# Side-chain swaps in a nanobody against a phage protein

The target is a phage protein: MSIFEQFRHYLATARLIDGFTVQMVTWIEQKGDGGKAQYMVFQPSGGTGRLDDLSADDNVQVILVSGQNDPQPVIQRAQEILDYVAAHPDDDCLNAVFNLGGMPTPIPTQENRYIIRLLFRCTS

The starting nanobody is: EVQLVESGGGLVQPGRSLTLSCAASGFISSSYSVGWYRQAPGKQRELVAAIYRGFTFYADSVKGRFTISRDNAKNSIYLQMNSLRPEDTALYYCAAVRDPDLTSYWGQGTQVTVSS

All structures and binding outcomes here are computational estimates, and none has been measured.

## Mutant 1: Tyr52→Ala

The starting nanobody is our first working design, and its Tyr52, in CDR2, rests against target Gln43. With alanine there, the predicted interface is worse, so tyrosine stays.

Ala52 only grazes target Val25 and Pro44, and binder Ser33 loses its hydrogen bond to target Thr26. A methyl group probably cannot fill the space the ring occupied.

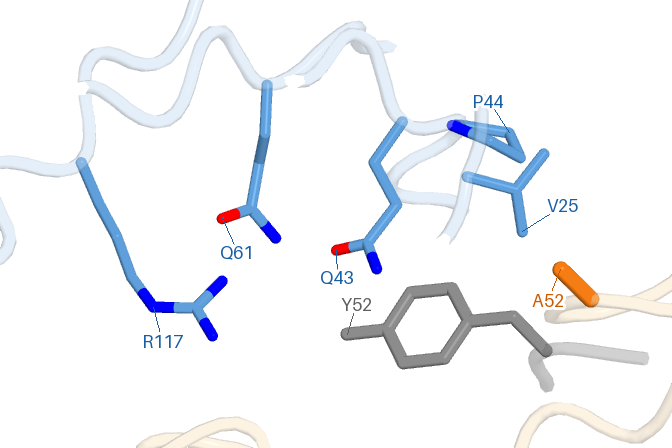
Tyr52→Ala near target Val25, Gln43 and Pro44, with the old side chain gray, the new one orange and target residues blue. Only one of the repeated predictions is pictured each time, with dashes for its possible hydrogen bonds; the text counts only contacts that most of the models share.

## Mutant 2: Leu102→Asn

Leu102, in CDR3, touches target Trp27 and Ile115. The swap appears inconsequential for predicted binding and is not kept.

Asn102 loses Ile115 but stays against Trp27 and hydrogen-bonds to its backbone. The polar gain may offset the hydrophobic loss.

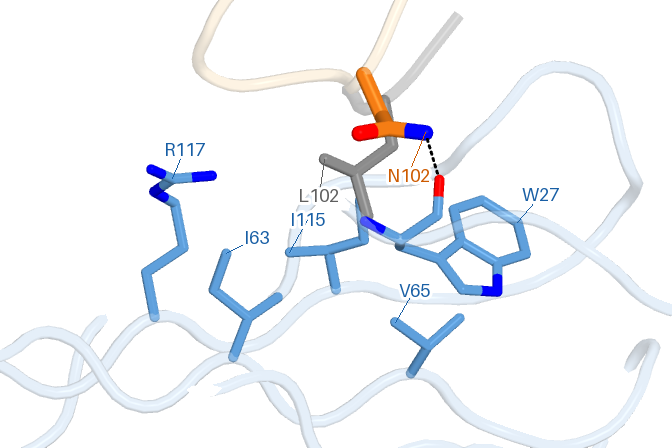
Leu102→Asn beside target Trp27, Ile63 and Ile115.

## Mutant 3: Leu102→Phe

The same leucine, lying against target Trp27 and Ile115, now becomes aromatic. Predicted affinity rises, and this mutant becomes the working design.

Phe102 keeps both partners and adds target Thr26 and Ile63. The larger ring likely covers this mostly hydrophobic patch more completely.

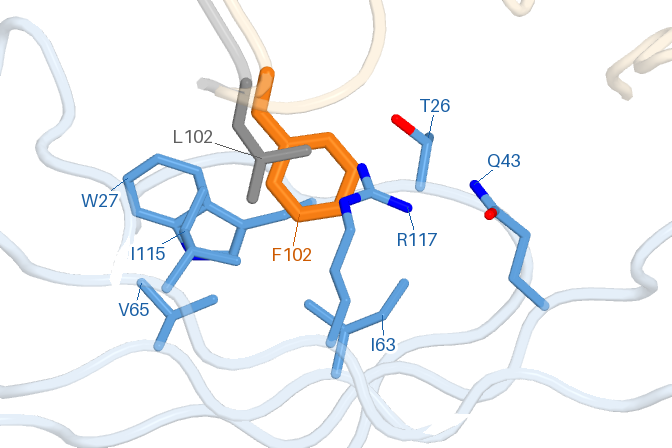
Leu102→Phe among target Thr26, Trp27, Ile63 and Ile115.

## Mutant 4: Ser33→Lys

Ser33, in CDR1, just brushes target Val25 and Thr26. With lysine in place, the binder is predicted to underperform the working design by a wide margin.

Lys33 contacts Val25 and hydrogen-bonds to target Gln43, but binder Tyr52 loses its hold on both. The long, charged side chain may be crowding out a more useful neighbor.

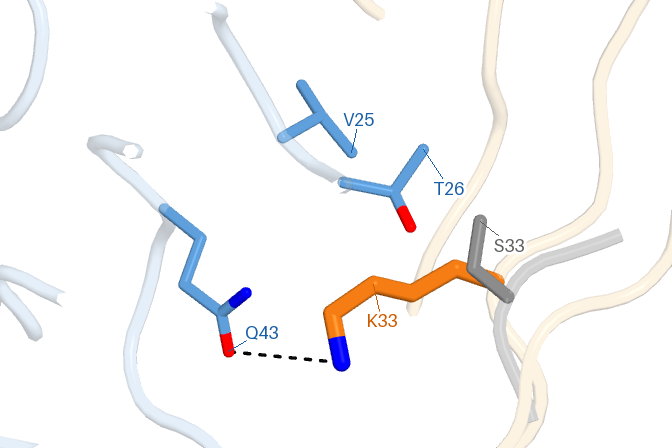
Ser33→Lys near target Val25, Thr26 and Gln43.

## Mutant 5: Arg53→His, Phe55→Ser, Pro100→Thr

In CDR2, Arg53 lies along target Gly46 and Gly47, and Phe55 meets target Phe4 and Pro44. CDR3's Pro100 contacts target Ile107 and Arg117, with a backbone hydrogen bond to the latter. This mutant is expected to bind less avidly than the working design.

His53 bonds to the Gly46 backbone, but Ser55 and Thr100 hardly reach the target. Lost packing from the two rings is a plausible cause, though the swaps cannot be separated.

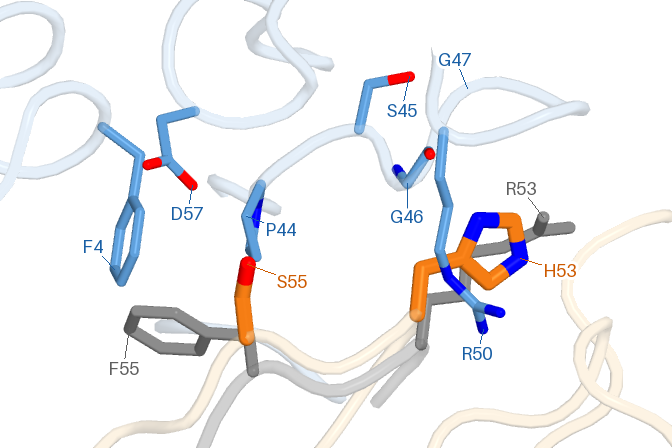
Arg53→His and Phe55→Ser near target Phe4, Pro44 and Gly46.

## Mutant 6: Asp99→Arg

Asp99, in CDR3, forms a salt bridge with target Arg117. The predicted interface after this swap is far worse than the working design's.

No reliable bound arrangement emerges. The likely problem is that a positive charge now faces another positive charge.

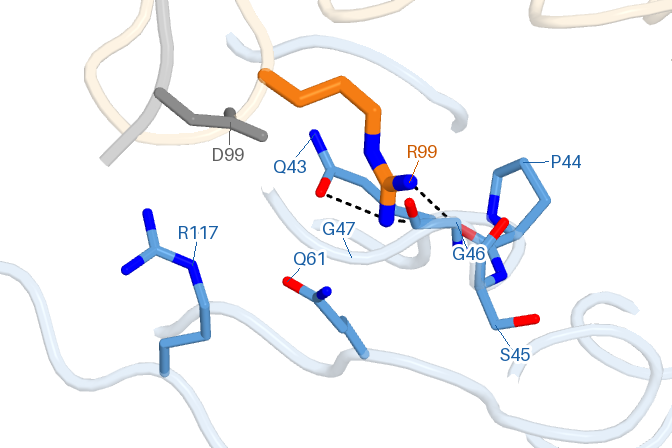
Asp99→Arg near target Gln43 and Arg117.

## Mutant 7: Ser33→Thr

Binder Ser33 still makes only glancing contact with target Val25 and Thr26. Threonine appears beneficial to predicted binding and joins Phe102 in the working design.

Thr33 sits against both residues, and binder Ala50 regains contact with Val25. One extra methyl seems to fit where lysine was too much.

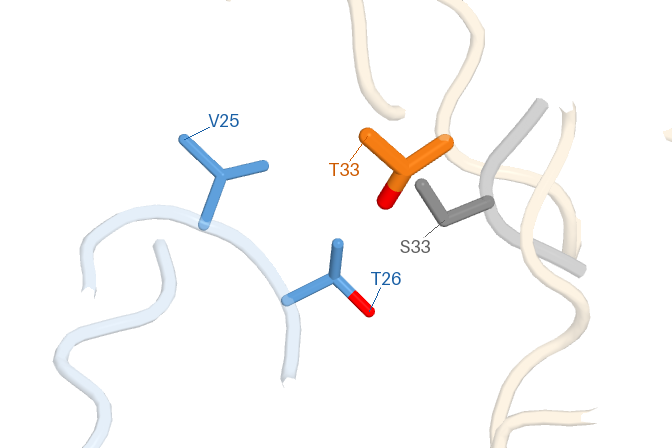
Ser33→Thr beside target Val25 and Thr26.

## Mutant 8: Asp99→Arg

The swap is repeated with Thr33 present, where binder Asp99 hydrogen-bonds to target Gln43 as well as pairing with target Arg117. Predicted affinity sinks far below that of the working design.

Arg99 now has a modelled position, touching Gln43 and making backbone-mediated hydrogen bonds with target Pro44 and Arg117. These apparently cannot replace the salt bridge.

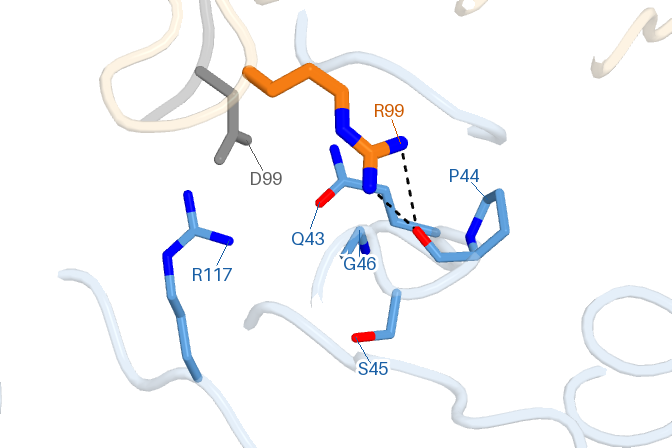
Asp99→Arg near target Gln43, Pro44 and Arg117.

## Mutant 9: Phe102→Leu

Binder Phe102 covers target Trp27, Ile63 and Ile115. With leucine back in place, the binder is predicted to fall far short of the working design.

Leu102 misses Ile63, and binder Thr33 and Ala50 both slip off target Val25. This supports the idea that the ring's reach matters.

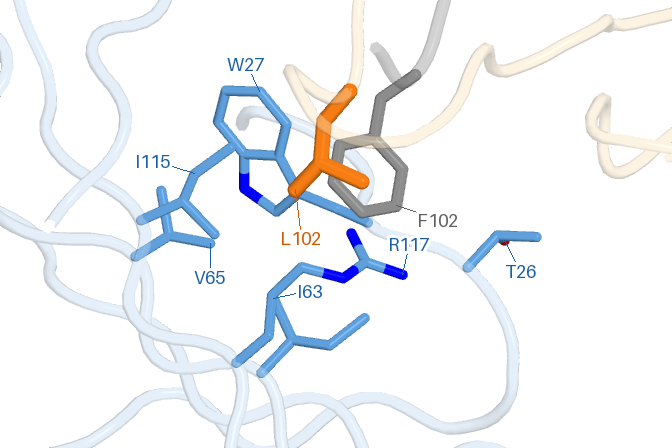
Phe102→Leu among target Trp27, Ile63 and Ile115.

## Mutant 10: Arg53→Gln

Binder Arg53 now only skims target Gly47. The glutamine mutant is expected to bind about as well as the working design, which keeps arginine.

Gln53 hydrogen-bonds to the Gly47 backbone. Such a bond may merely replace one to water, bringing little net gain.

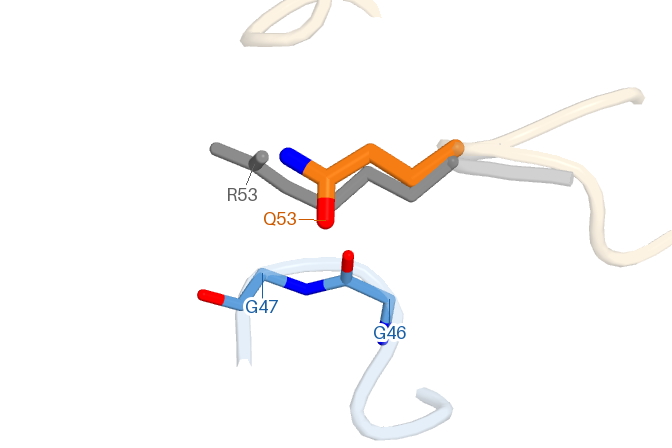
Arg53→Gln beside target Gly46 and Gly47.

## Mutant 11: Val97→Ala, Asp99→Pro, Phe102→Met

All three sit in CDR3: Val97 touches target Thr26, Asp99 engages target Gln43 and Arg117, and Phe102 covers the target's Trp27 patch. The predicted interface is much worse than the working design's.

There is no dependable complex to inspect. Losing both the acid and the ring is a likely cause, given the earlier single swaps.

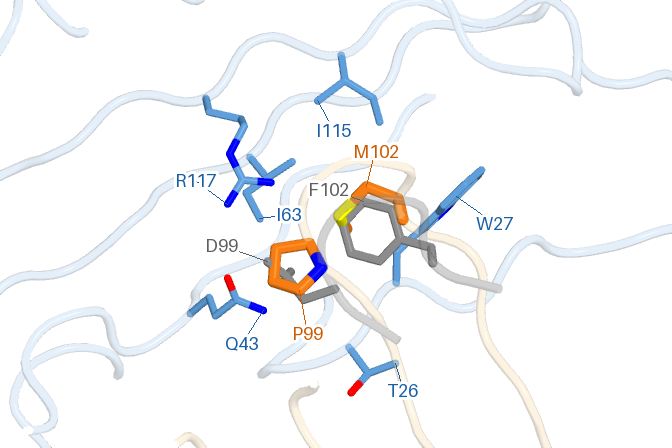
Phe102→Met and Asp99→Pro near target Trp27, Ile115 and Arg117.

## Mutant 12: Thr33→Met, Val97→Tyr, Asp99→Gln

Binder Thr33 and Val97 both touch target Thr26, while Asp99 pairs with target Arg117. Together, these swaps appear strongly detrimental to predicted binding.

The binder's placement is too uncertain to read contacts from. Crowding around Thr26 and the missing negative charge could each contribute.

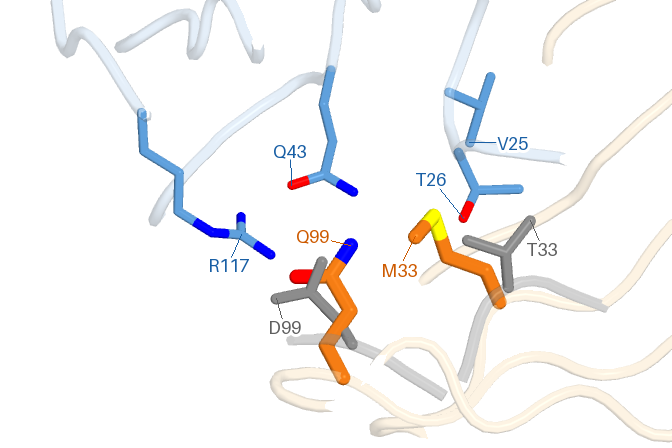
Asp99→Gln and Thr33→Met, laid onto the working design's pose, near target Val25, Thr26, Gln43 and Arg117.

## Mutant 13: Ala50→Pro, Val97→Leu, Pro100→Ser

CDR2's Ala50 touches target Val25, Val97 meets target Thr26, and the Pro100 backbone bonds to target Arg117. This mutant's computed affinity drops far below the working design's.

Pro50 keeps Val25, but Leu97 and Ser100 make only faint contact. Adding one proline and removing another may also disturb the backbone, so no single swap can be blamed.

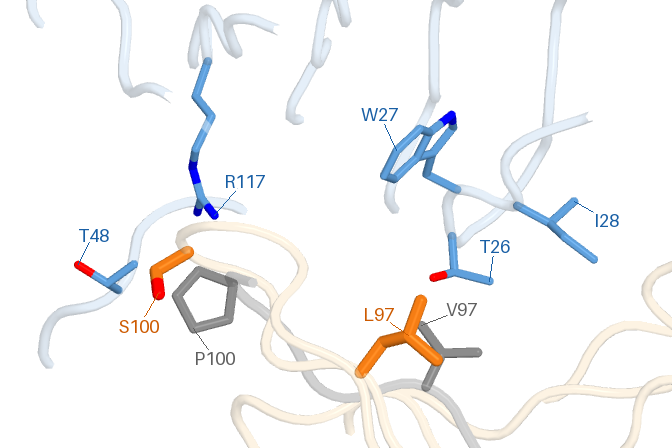
Val97→Leu and Pro100→Ser near target Thr26, Trp27 and Arg117.

## Mutant 14: Thr33→Val, Ala50→Tyr, Phe57→His

All three binder residues touch target Val25, and CDR2's Phe57 also spans target Phe4, Glu5 and Met24. With these swaps in place, the binder is predicted to greatly underperform the working design.

No trustworthy pose is available to explain this. Tyrosine may be too bulky at 50, or histidine too polar at 57.

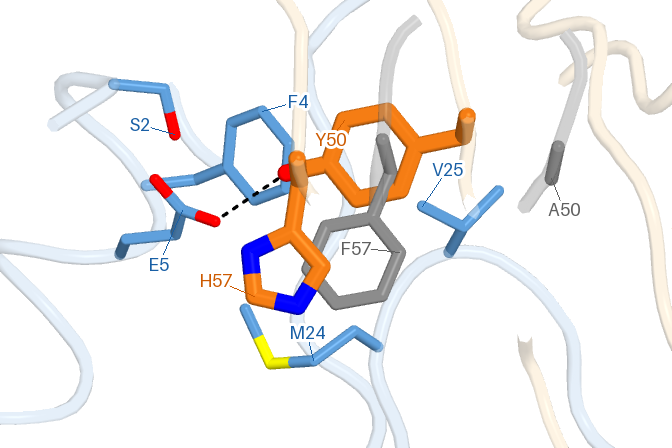
Phe57→His and Ala50→Tyr near target Phe4, Glu5, Met24 and Val25.

## Mutant 15: Phe55→Val, Val97→Gln, Phe102→Gln

Binder Phe55 rests on target Pro44, Val97 on target Thr26, and Phe102 on the target's Trp27 patch. This mutant is expected to bind far less avidly than the working design.

Those contacts survive, and Gln97 and Gln102 add hydrogen bonds to the target's Trp27 backbone and Gln43, respectively. Burying polar amides may cost more than the bonds repay, although Val55 could share the blame.

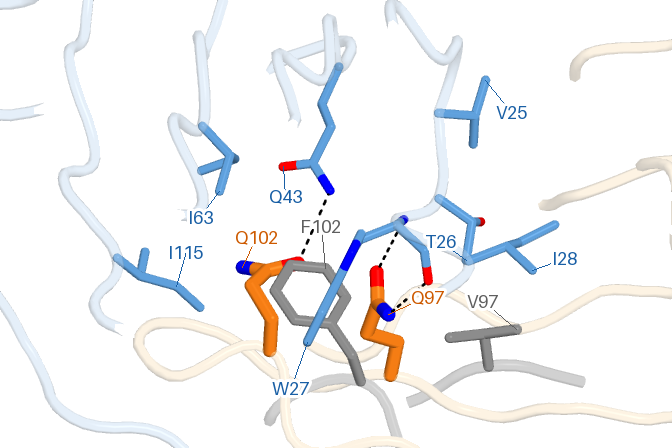
Phe102→Gln and Val97→Gln near target Thr26, Trp27, Gln43 and Ile63.

## Mutant 16: Thr33→Ser, Tyr52→Phe, Val97→Ile

Binder Thr33 touches target Val25 and Thr26, Tyr52 lies across target Val25, Gln43 and Pro44, and Val97 meets Thr26. The predicted interface is better than the working design's, and all three swaps are carried forward.

Phe52 and Ile97 keep the same partners while Ser33 loses Val25, so the contacts do not explain the gain. Shedding a hydroxyl at 52 or adding a carbon at 97 might improve the fit, but neither is tested alone.

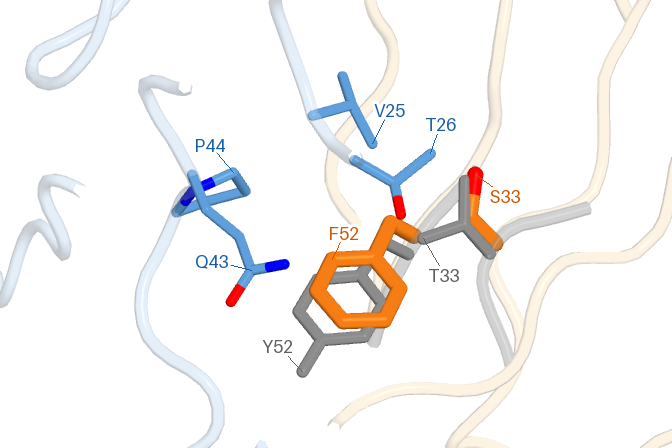
Tyr52→Phe and Thr33→Ser beside target Val25, Thr26, Gln43 and Pro44.

## Mutant 17: Ser31→Asn, Phe52→Tyr, Asp99→Tyr

CDR1's Ser31 has no consistent target contact. Phe52 covers target Val25, Gln43 and Pro44, and Asp99 holds target Gln43 and Arg117. The combination appears highly detrimental to predicted binding and is dropped.

The binder shifts, Asn31 stays unengaged and Tyr52 loses Val25. Tyr99 hydrogen-bonds to target Thr26 and the Trp27 backbone, but the salt bridge is gone, which is the leading suspect.

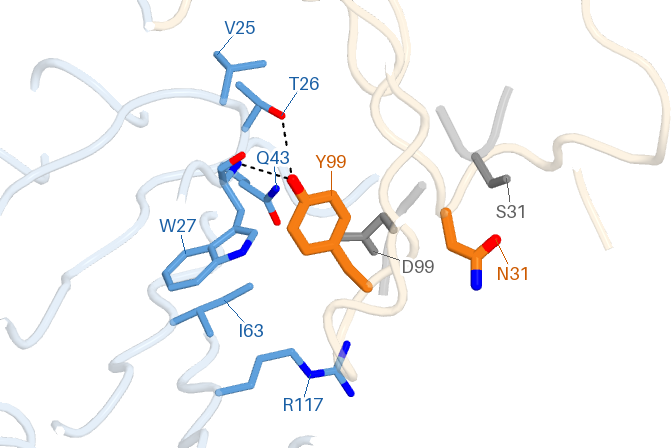
Asp99→Tyr and Ser31→Asn with target Thr26, Trp27, Gln43 and Arg117.

## Mutant 18: Phe55→Arg

Binder Phe55 sits against target Pro44. With arginine there, predicted affinity falls below the working design's, so phenylalanine stays.

Arg55 keeps Pro44 and gains a salt bridge to target Asp58, but binder Phe52 loses Pro44. The charge pair probably does not repay the lost aromatic packing.

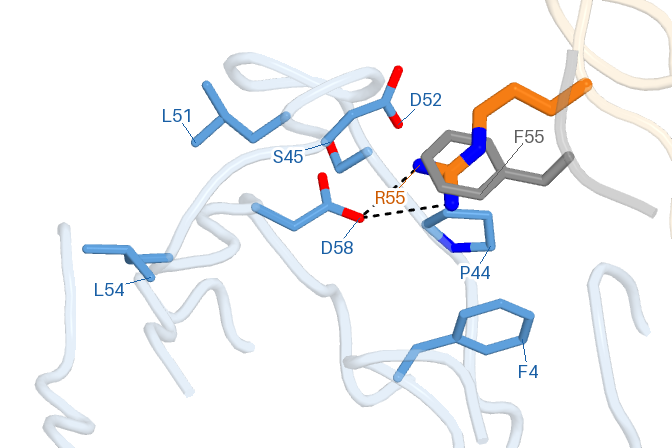
Phe55→Arg near target Pro44 and Asp58.

## The final design

The best design is mutant 16, which differs from the start by Tyr52→Phe, Val97→Ile and Leu102→Phe. It has a confidently modelled interface and is predicted to bind far better than the starting nanobody.

Its sequence is: EVQLVESGGGLVQPGRSLTLSCAASGFISSSYSVGWYRQAPGKQRELVAAIFRGFTFYADSVKGRFTISRDNAKNSIYLQMNSLRPEDTALYYCAAIRDPDFTSYWGQGTQVTVSS

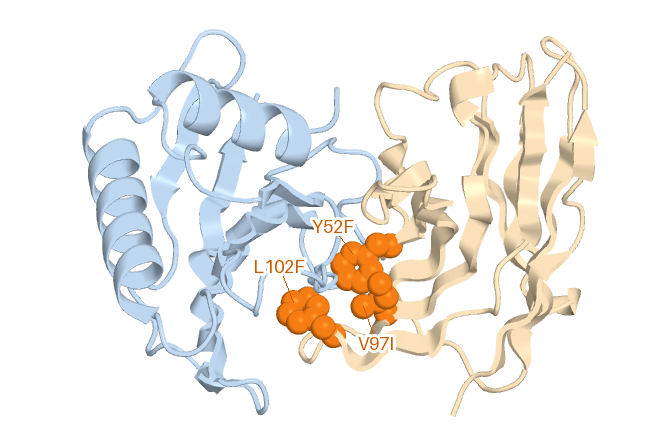
The final complex, with the target pale blue, the binder pale orange and side chains that differ from the start as orange spheres.

## What this target wants

The predictions most clearly favor two CDR3 residues: phenylalanine at 102, covering target Trp27, Ile63 and Ile115, and aspartate at 99, pairing with target Arg117.

They also favor CDR2 aromatics at 52 and 55, around target Val25, Gln43 and Pro44, and a small residue at 33. Threonine beats serine there as a single swap, although the best design carries serine. Binder Ala50, Phe57, Pro100 and a β-branched hydrophobe at 97 look worth keeping, but that evidence comes only from combined swaps. Position 53 accepts arginine or glutamine.

The predictions argue against removing the acid at 99, putting a long side chain at 33, or giving up the aromatic rings, even in exchange for a new hydrogen bond or salt bridge.